Engineer: The target is a MoaD/ThiS family protein from Pseudomonadota: MSGTIELRAFMGLTDVFKERQWTNPTFFPLDQEVTGAELMAQLDIPMARVEVIFINRLAIAADDAVIQPGDRVALVPPGVPGPHRYLLGFKNRKD

The starting antibody Fv, numbered sequentially along each of its heavy (HC) and light (LC) chains, is: VH: EVQLVESGGGLVQPGGSLRLSCAASGFTSSVNVYHWVRQAPGKGLEWVARINANIGLIRYADSVKGRFTISADTSKNTAYLQMNSLRAEDTAVYYCARLEVRKGYSTNSLAYWGQGTLVTVSS VL: DIQMTQSPSSLSASVGDRVTITCRASQDISDGGVNYLAWYQQKPGKAPKLLIYWADSLESGVPSRFSGSGSGTDFTLTISSLQPEDFATYYCQQSYSTPVTFGQGTKVEIK

Co-folded model of the target and the binder:
């Protein structure tokens, strides 16, 4: 489908995809560049439920993400272990 | 610049039908989330329906479920409210509103409102 | 469903007065440190106008005499020095979950 992203959910976010009867990954229509916040608004997912967005295997804080049509996108909730948390500063955040 | 214009209101008998339109212009955001909110004469605001046209997600107030249908045509930047089996208590000004993103975040707040269109259901 | 209760239902005030309106949600409407509470102003015959989003963030173009505070279930709109153009009805609104719900409104009238 022209103008799509490959969209994958991690951990508890998989329940959202299940409720919508989406496969994981799923192809989501996107025909222009969006910010991480705009993508979450389009997906009807509260921004607080996503800490990191992986874009083509690169970890980006959800607040800083920019997604293009054709990207491979993974949504990662708060608290998932990995080196990305130290590099992006989430390990130091207490609220 | 950005604008929402409702149309389609009028006088109708109980049991009748009306279709409201909400034409959006000047919006550059691809977040296509619309609400209908109504206000009975001298009363407060009552949410009616919401559509996220990006994913086809629709929600209704219990008072209108089964009688009203919200839809959107994103190619025309227009949302609709089909109102069937109208009752006297549906008499109100109907506002269209659109979701806004602020500072890169969805506020879940209604920053843009139309002028409203009056629906009167009277025998 | 989340019920929103405003207090008072109406008040009379003079230009220059400090006005406080409260709004209580029937359950916590916060997530991730964000309070999904908005305040609107409505004048007769006009659409509502967004004043405050996220409980305490001032919408662009709204005078700084308007401020919001509170968290969780208890919220306050304050007008620090009431102006003639501020006589209107004010509504709080939760956007935490559907159905979206508004407070019943607070009418601010000239004394």
């Amino acid at each position: 489908m022209s103008g799509t992203i490959e969209l994958r959910a991690f951990m508890g976010l998989t329940d959202v995809f299940k409720e919508r009867q989406w496969t994981n990954p799923t192809f989501f229509p996107l025909d222009q560049e969006v910010t991480g916040a705009e993508l979450m608004a389009q997906l009807d997912i509260p921004m607080a439920r996503v800490e990191v967005i992986f874009i083509n295997r690169l970890a980006i804080a959800a607040d800083d993400a920019v997604i293009q049509p054709g990207d491979r996108v993974a949504l990662v909730p708060p608290g998932v272990p990995g080196p990305h948390r130290y590099l992006l500063g989430f390990k130091n955040r207490k609220d | 610049e950005v604008q929402l214009v409702e149309s389609g209101g009028g006088l109708v008998q109980p049991g009748g039908s009306l279709r409201l339109s909400c034409a959006a212009s000047g919006f550059t955001s691809s977040v296509n989330v619309y609400h209908w909110v109504r206000q009975a004469p001298g009363k407060g605001l009552e949410w009616v329906a919401r559509i996220n046209a990006n994913i086809g997600l629709i929600r209704y107030a219990d008072s209108v479920k089964g009688r009203f249908t919200i839809s959107a045509d994103t190619s025309k930047n227009t949302a609709y409210l089909q109102m069937n089996s109208l009752r006297a208590e549906d008499t109100a000004v109907y506002y269209c509103a659109r979701l806004e993103v602020r500072k890169g975040y969805s506020t879940n707040s209604l920053a843009y409102w139309g002028q409203g269109t009056l629906v009167t259901v009277s025998s | 469903d989340i019920q929103m209760t405003q207090s008072p239902s109406s008040l009379s005030a003079s230009v220059g007065d400090r006005v406080t309106i409260t709004c209580r949600a029937s359950q916590d409407i916060s997530d991730g440190g964000v309070n999904y509470l908005a305040w609107y102003q409505q004048k007769p015959g006009k659409a509502p106008k967004l004043l405050i989003y996220w409980a305490d963030s001032l919408e662009s173009g709204v005078p700084s005499r308007f401020s919001g505070s509170g968290s969780g279930t208890d919220f306050t709109l304050t007008i620090s020095s009431l102006q003639p153009e501020d006589f209107a009805t004010y509504y709080c609104q939760q956007s935490y979950s559907t159905p979206v719900t508004f407070g019943q409104g607070t009418k601010v009238e000239i004394k």

Analyst: Every structure and binding outcome here comes from prediction, not measurement.

Engineer: HC Val31, in CDR-H1, rests against target Glu38 and Ala41. Does V31M compromise binding relative to the starting design?

Analyst: Yes, predicted binding falls sharply, and no reliable pose emerges. Methionine may be too long to fit against this target helix.

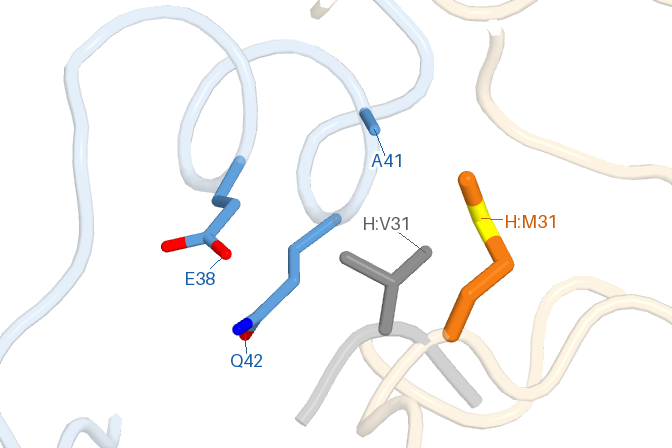
HC V31M is shown with target Glu38, Ala41 and Gln42, the old side chain gray, the new one orange and the target residues blue. The close-ups each come from a single predicted structure, whose polar contacts are dashed; the text follows the consensus of the predictions, so the two can differ.

Engineer: HC Asn52, in CDR-H2, hydrogen-bonds to the backbone of target Ala41 and Gln42. Does N52L improve or worsen binding?

Analyst: It worsens predicted binding greatly, leaving the binder's placement uncertain. Leucine is similar in size but cannot make those bonds, which probably explains the loss.

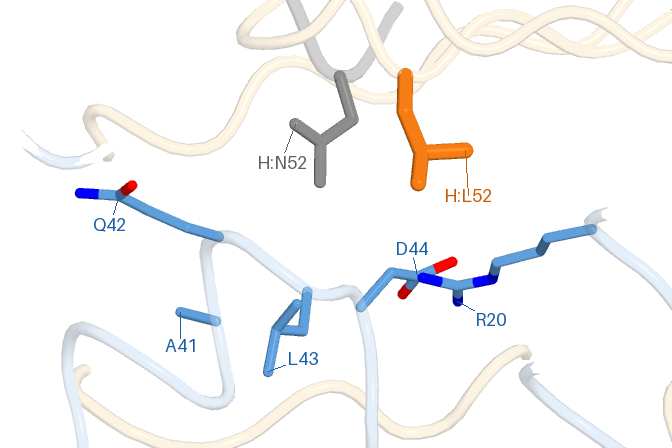
HC N52L is shown with target Arg20, Ala41, Gln42, Leu43 and Asp44.

Engineer: HC Asn54 lies against target Gln42, and LC Asp31, in CDR-L1, grazes target Ala48 and Arg49. Is HC N54F/LC D31L worth it?

Analyst: Probably not; binding is predicted to fall steeply, with no dependable pose. Phenylalanine may crowd Gln42, and leucine removes a negative charge near Arg49, but neither can be blamed alone.

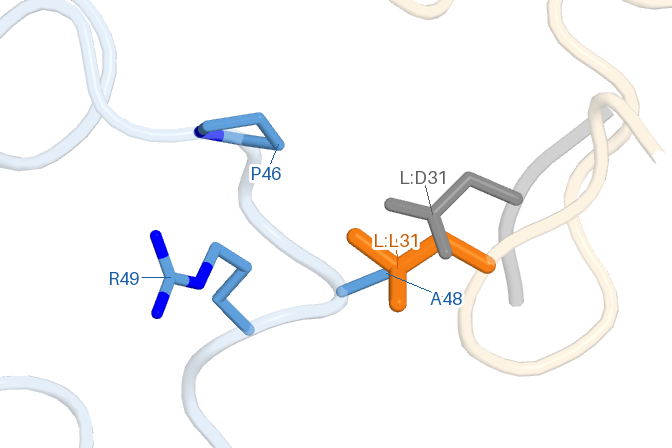
LC D31L is shown with target Pro46, Ala48 and Arg49.

Engineer: Back at HC Asn52 and its bonds to the target backbone, is it correct that N52R outperforms the incumbent, still the starting design?

Analyst: No, it is predicted to underperform badly, and its pose is unresolved. Arginine can donate hydrogen bonds, but probably reaches too far to replace asparagine's.

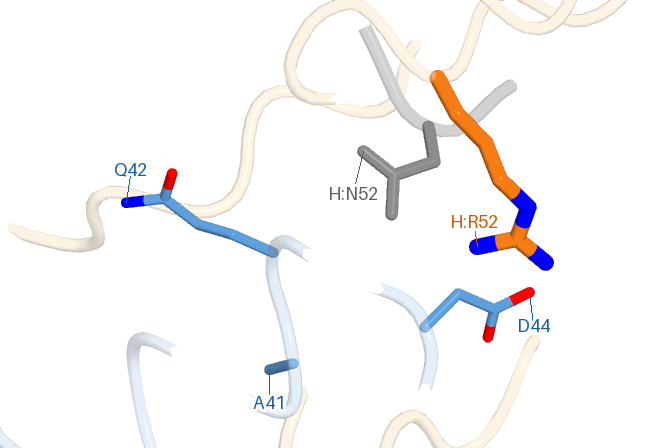
HC N52R is shown with target Ala41, Gln42 and Asp44.

Engineer: HC N54D puts a charge on the residue lying against target Gln42. Stronger binder, weaker binder or no change?

Analyst: No change is predicted, so the incumbent stays. HC Asp54 keeps that contact, and HC Val101 gains one with target Ala37. Aspartate's close resemblance to asparagine in shape may explain the tolerance.

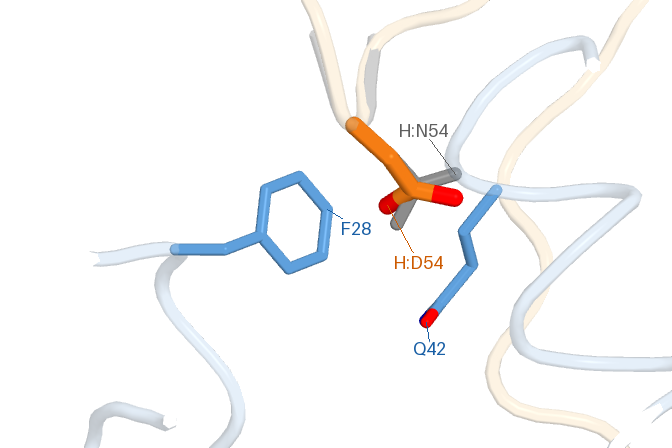
HC N54D is shown with target Phe28 and Gln42.

Engineer: HC Asn54 meets target Gln42, while HC Leu57, also in CDR-H2, leans on target Asp44. Summarise the binding consequence of N54E/L57E.

Analyst: Greatly reduced predicted binding, without a trustworthy pose. HC Glu57 could repel Asp44, although the longer side chain at HC 54 might also contribute.

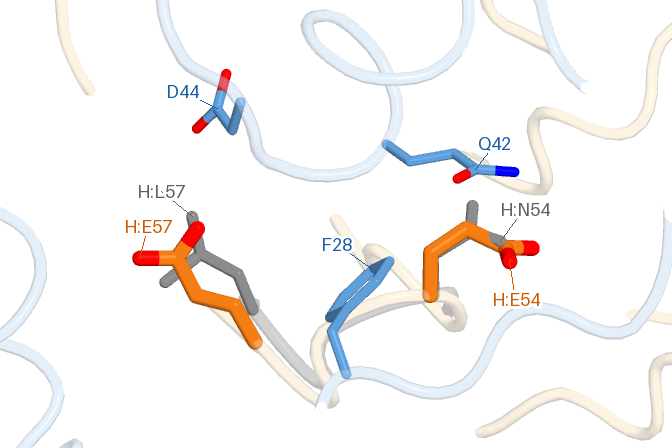
HC N54E/L57E is shown with target Phe28, Gln42 and Asp44.

Engineer: HC N52T keeps a small polar residue where asparagine bonds to target Ala41 and Gln42. Does it compromise binding?

Analyst: Yes, severely in the prediction, which settles on no clear pose. Threonine's hydroxyl may fall short of the backbone. With leucine and arginine also failing, the position seems to need both asparagine's reach and its amide.

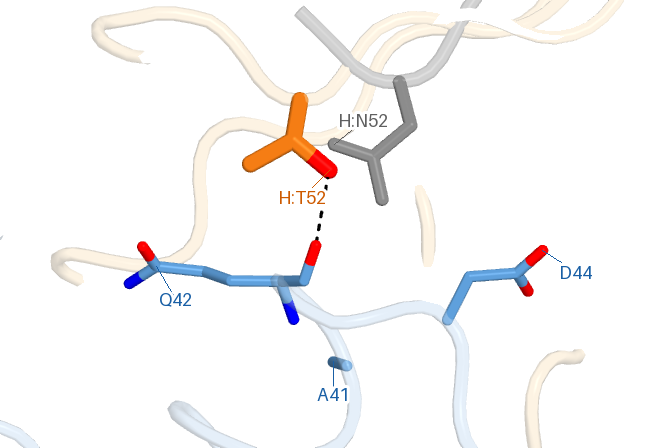
HC N52T is shown with target Ala41, Gln42 and Asp44.

Engineer: HC Leu99, in CDR-H3, only brushes target Ala41. Can you tell me whether L99I improves or worsens binding?

Analyst: It improves predicted binding and becomes the incumbent. HC Ile99 has no lasting target contact, while HC Val101 now meets target Ala37. That contact also appeared with the neutral N54D, so it hardly explains the gain. Isoleucine's branching near the backbone may help shape the loop.

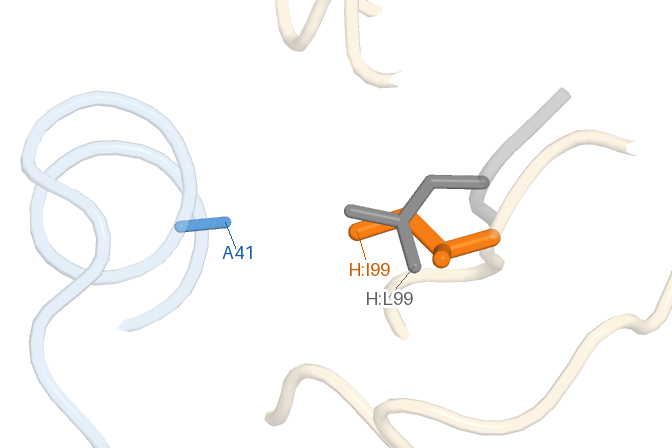
HC L99I is shown with target Ala41.

Engineer: HC Thr107, in CDR-H3, makes no consistent target contact, and LC Gly32, in CDR-L1, skims target Ala48. Is HC T107S/LC G32V worth it?

Analyst: Probably, yes. A gain is predicted, and both mutations carry forward. LC Val32 nestles against Ala48, and LC Asp31 gains a salt bridge with target Arg49, while HC Ser107 stays unengaged. Valine plausibly supplies nonpolar surface that glycine lacks, but neither mutation is tested alone.

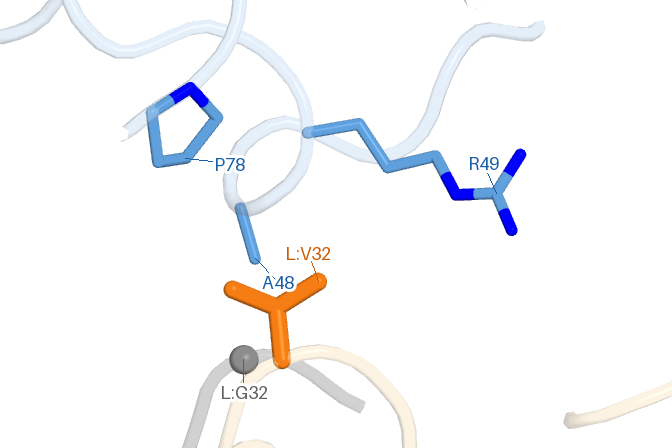
LC G32V is shown with target Ala48, Arg49 and Pro78.

Engineer: HC Asn108, in CDR-H3, has no regular partner on the target. Is it correct that N108Q outperforms the incumbent?

Analyst: No, predicted performance is on par, so it is not kept. The longer glutamine just reaches target Ala41 and Asp44, apparently too lightly to matter.

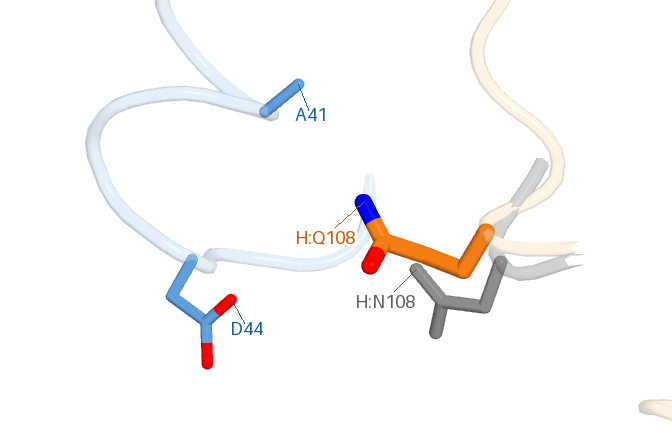
HC N108Q is shown with target Ala41 and Asp44.

Engineer: HC Asn32, in CDR-H1, also lacks a persistent target contact. Sort N32Y as stronger, weaker or unchanged.

Analyst: A stronger predicted binder, and the new incumbent. Tyrosine does not engage the target either, but HC Ser30 recovers a backbone hydrogen bond to target Gln42 that the starting design had. The effect may be indirect, with the ring steadying the loop.

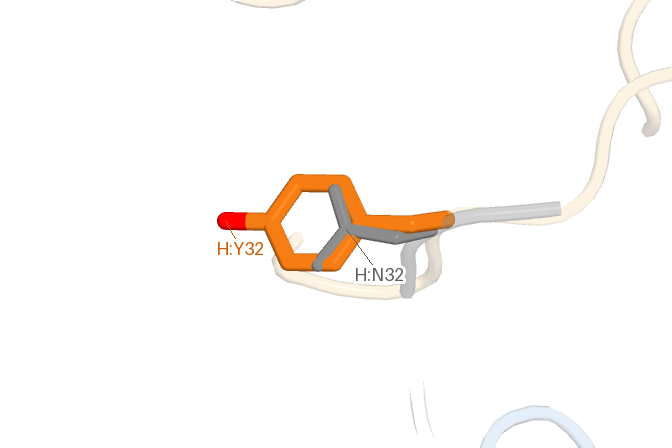
HC N32Y is shown, with no target residue near enough to draw.

Engineer: With HC Tyr32 in place, HC Asn108 still has no stable target contact. Summarise the consequence of N108Q on this background.

Analyst: Unaltered predicted binding, so asparagine stays. This time glutamine lacks even the glancing contacts, suggesting that its extra length offers little.

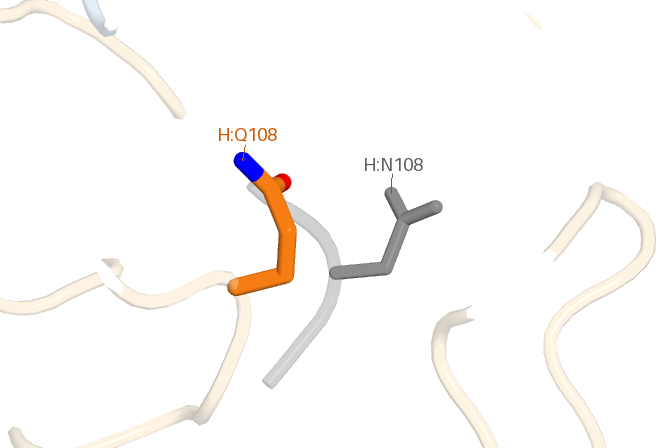
HC N108Q is shown, with no target residue near enough to draw.

Engineer: HC Ile55, in CDR-H2, sits against target Trp22, Phe28 and Leu43, and HC Leu57 against target Asp44. Does I55H/L57Y compromise binding?

Analyst: Yes, the predicted loss is large, and no convincing pose remains. Histidine is probably too polar for that hydrophobic patch, and tyrosine may be too bulky beside it. Their effects cannot be separated here.

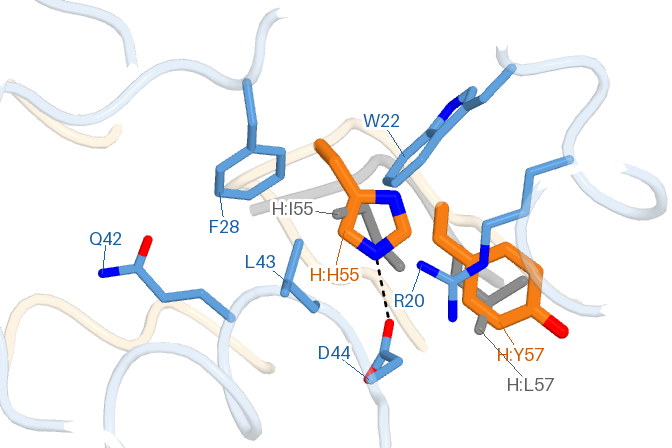
HC I55H/L57Y is shown with target Arg20, Trp22, Phe28, Gln42, Leu43 and Asp44.

Engineer: HC Val33, in CDR-H1, makes only faint contact with target Ala41. Does V33R improve or worsen binding?

Analyst: It worsens predicted binding. HC Arg33 forms a salt bridge with target Asp44 and a hydrogen bond to the Ala41 backbone, but HC Asn52 loses its own bond to that backbone. Arginine seems to compete with a better-placed partner, so attractive new contacts need not bring a net gain.

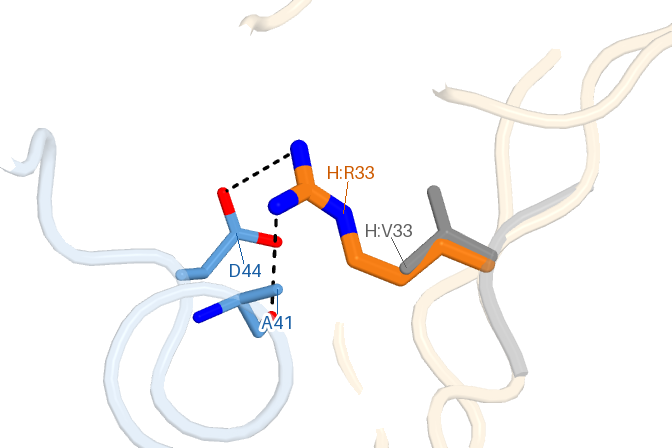
HC V33R is shown with target Ala41 and Asp44.

Engineer: HC Gly104, in CDR-H3, has no sustained target contact. Is G104S worth it?

Analyst: Not for binding; no change is expected, and the incumbent stands. Serine lightly meets target Ala37, Met47 and Asp63, and HC Lys103 gains a backbone hydrogen bond to target Thr35. The contacts do not explain why no benefit follows.

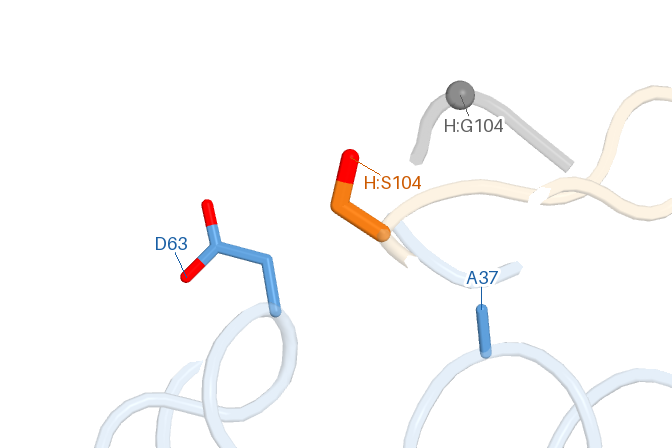
HC G104S is shown with target Ala37 and Asp63, the old binder laid onto the new pose.

Engineer: HC Val33 grazes target Ala41, and HC Tyr105, in CDR-H3, lies against target Ala41 and Met47. Is it correct that V33P/Y105R outperforms the incumbent?

Analyst: No, it is predicted to underperform by a wide margin and cannot be placed reliably. Proline could distort CDR-H1, and arginine gives up an aromatic ring suited to those nonpolar residues. Either or both could be responsible.

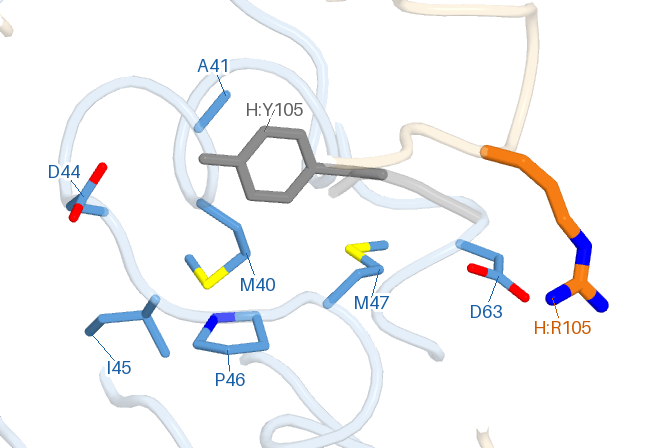
HC Y105R is shown with target Met40, Ala41, Asp44, Ile45, Pro46, Met47 and Asp63, the variant laid onto the earlier design's pose.

Engineer: HC I55L swaps in an isomer against target Trp22, Phe28 and Leu43. Stronger, weaker or no change?

Analyst: A weaker predicted binder. Leucine keeps Trp22 and Leu43 but trades Phe28 for target Arg20, and HC Asn52 loses a hydrogen bond that the incumbent makes to target Asp44. The patch appears to select for shape as well as hydrophobicity.

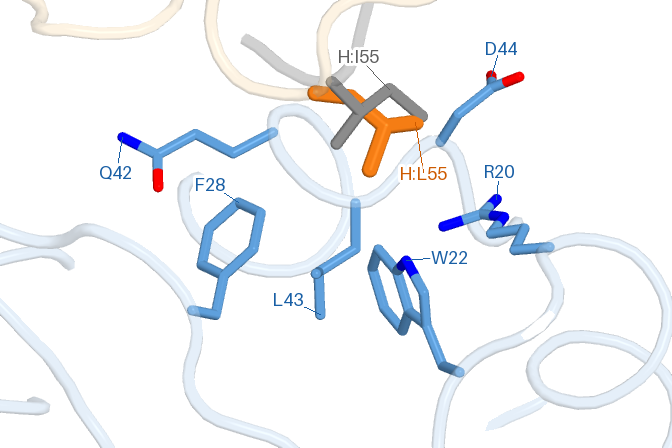
HC I55L is shown with target Arg20, Trp22, Phe28, Gln42, Leu43 and Asp44.

Engineer: HC I55R puts a charge where isoleucine meets that same hydrophobic patch. Summarise the binding consequence.

Analyst: Much reduced predicted binding. Arginine contacts target Arg20, Phe28, Leu43 and Asp44 but loses Trp22, while HC Asn52 gains packing against Asp44. Placing a positive charge close to Arg20, along with a poorer hydrophobic fit, probably outweighs the additions.

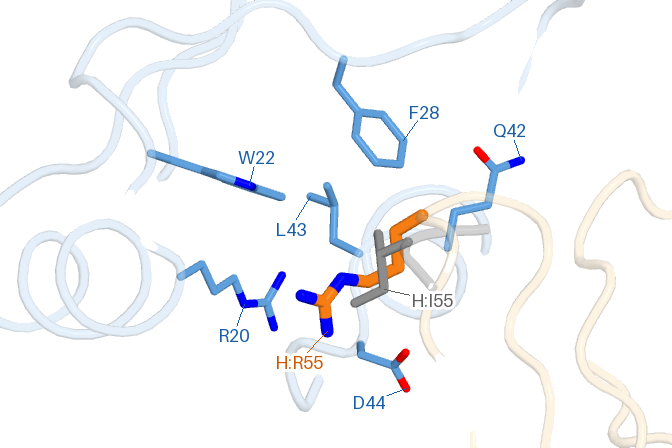
HC I55R is shown with target Arg20, Trp22, Phe28, Gln42, Leu43 and Asp44.

Engineer: Which design is best overall?

Analyst: The one carrying HC N32Y/L99I/T107S and LC G32V, which has a confidently modelled interface and is predicted to bind far better than the start: VH: EVQLVESGGGLVQPGGSLRLSCAASGFTSSVYVYHWVRQAPGKGLEWVARINANIGLIRYADSVKGRFTISADTSKNTAYLQMNSLRAEDTAVYYCARIEVRKGYSSNSLAYWGQGTLVTVSS VL: DIQMTQSPSSLSASVGDRVTITCRASQDISDVGVNYLAWYQQKPGKAPKLLIYWADSLESGVPSRFSGSGSGTDFTLTISSLQPEDFATYYCQQSYSTPVTFGQGTKVEIK

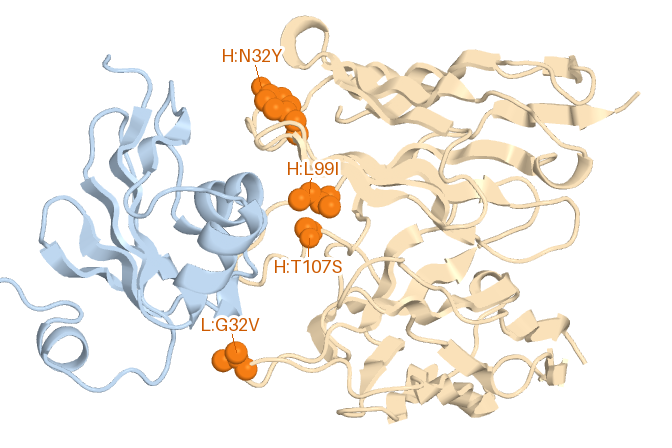
The final complex is shown with the target pale blue, the binder pale orange and the side chains that differ from the start as orange spheres.

Engineer: What does this target want from a binder?

Analyst: The predictions favor precise polar contacts around target Ala41 to Asp44. HC Asn52 bonds to the backbone of Ala41 and Gln42 and to Asp44, HC Ser30 bonds to Gln42, and HC Arg50 forms a salt bridge with Asp44. Alongside, they favor isoleucine at HC 55 for target Trp22, Phe28 and Leu43, and accept asparagine or aspartate at HC 54.

Compact HC Val31 and Val101 cover the target helix around Glu38, HC Leu57 flanks target Asp44, and HC Tyr105 covers target Ala41 and Met47. The favored light chain offers a small hydrophobic residue at 32 for target Ala48 and an acid at 31 for target Arg49, though that gain comes together with HC T107S. HC Ile99 and Tyr32 suggest that residues without a firm target contact can help too.

The predictions disfavor replacing HC Asn52 or Ile55, even conservatively, lengthening HC Val31, placing a positive charge beside target Arg20, and adding contacts that displace the hydrogen bonds of HC Asn52.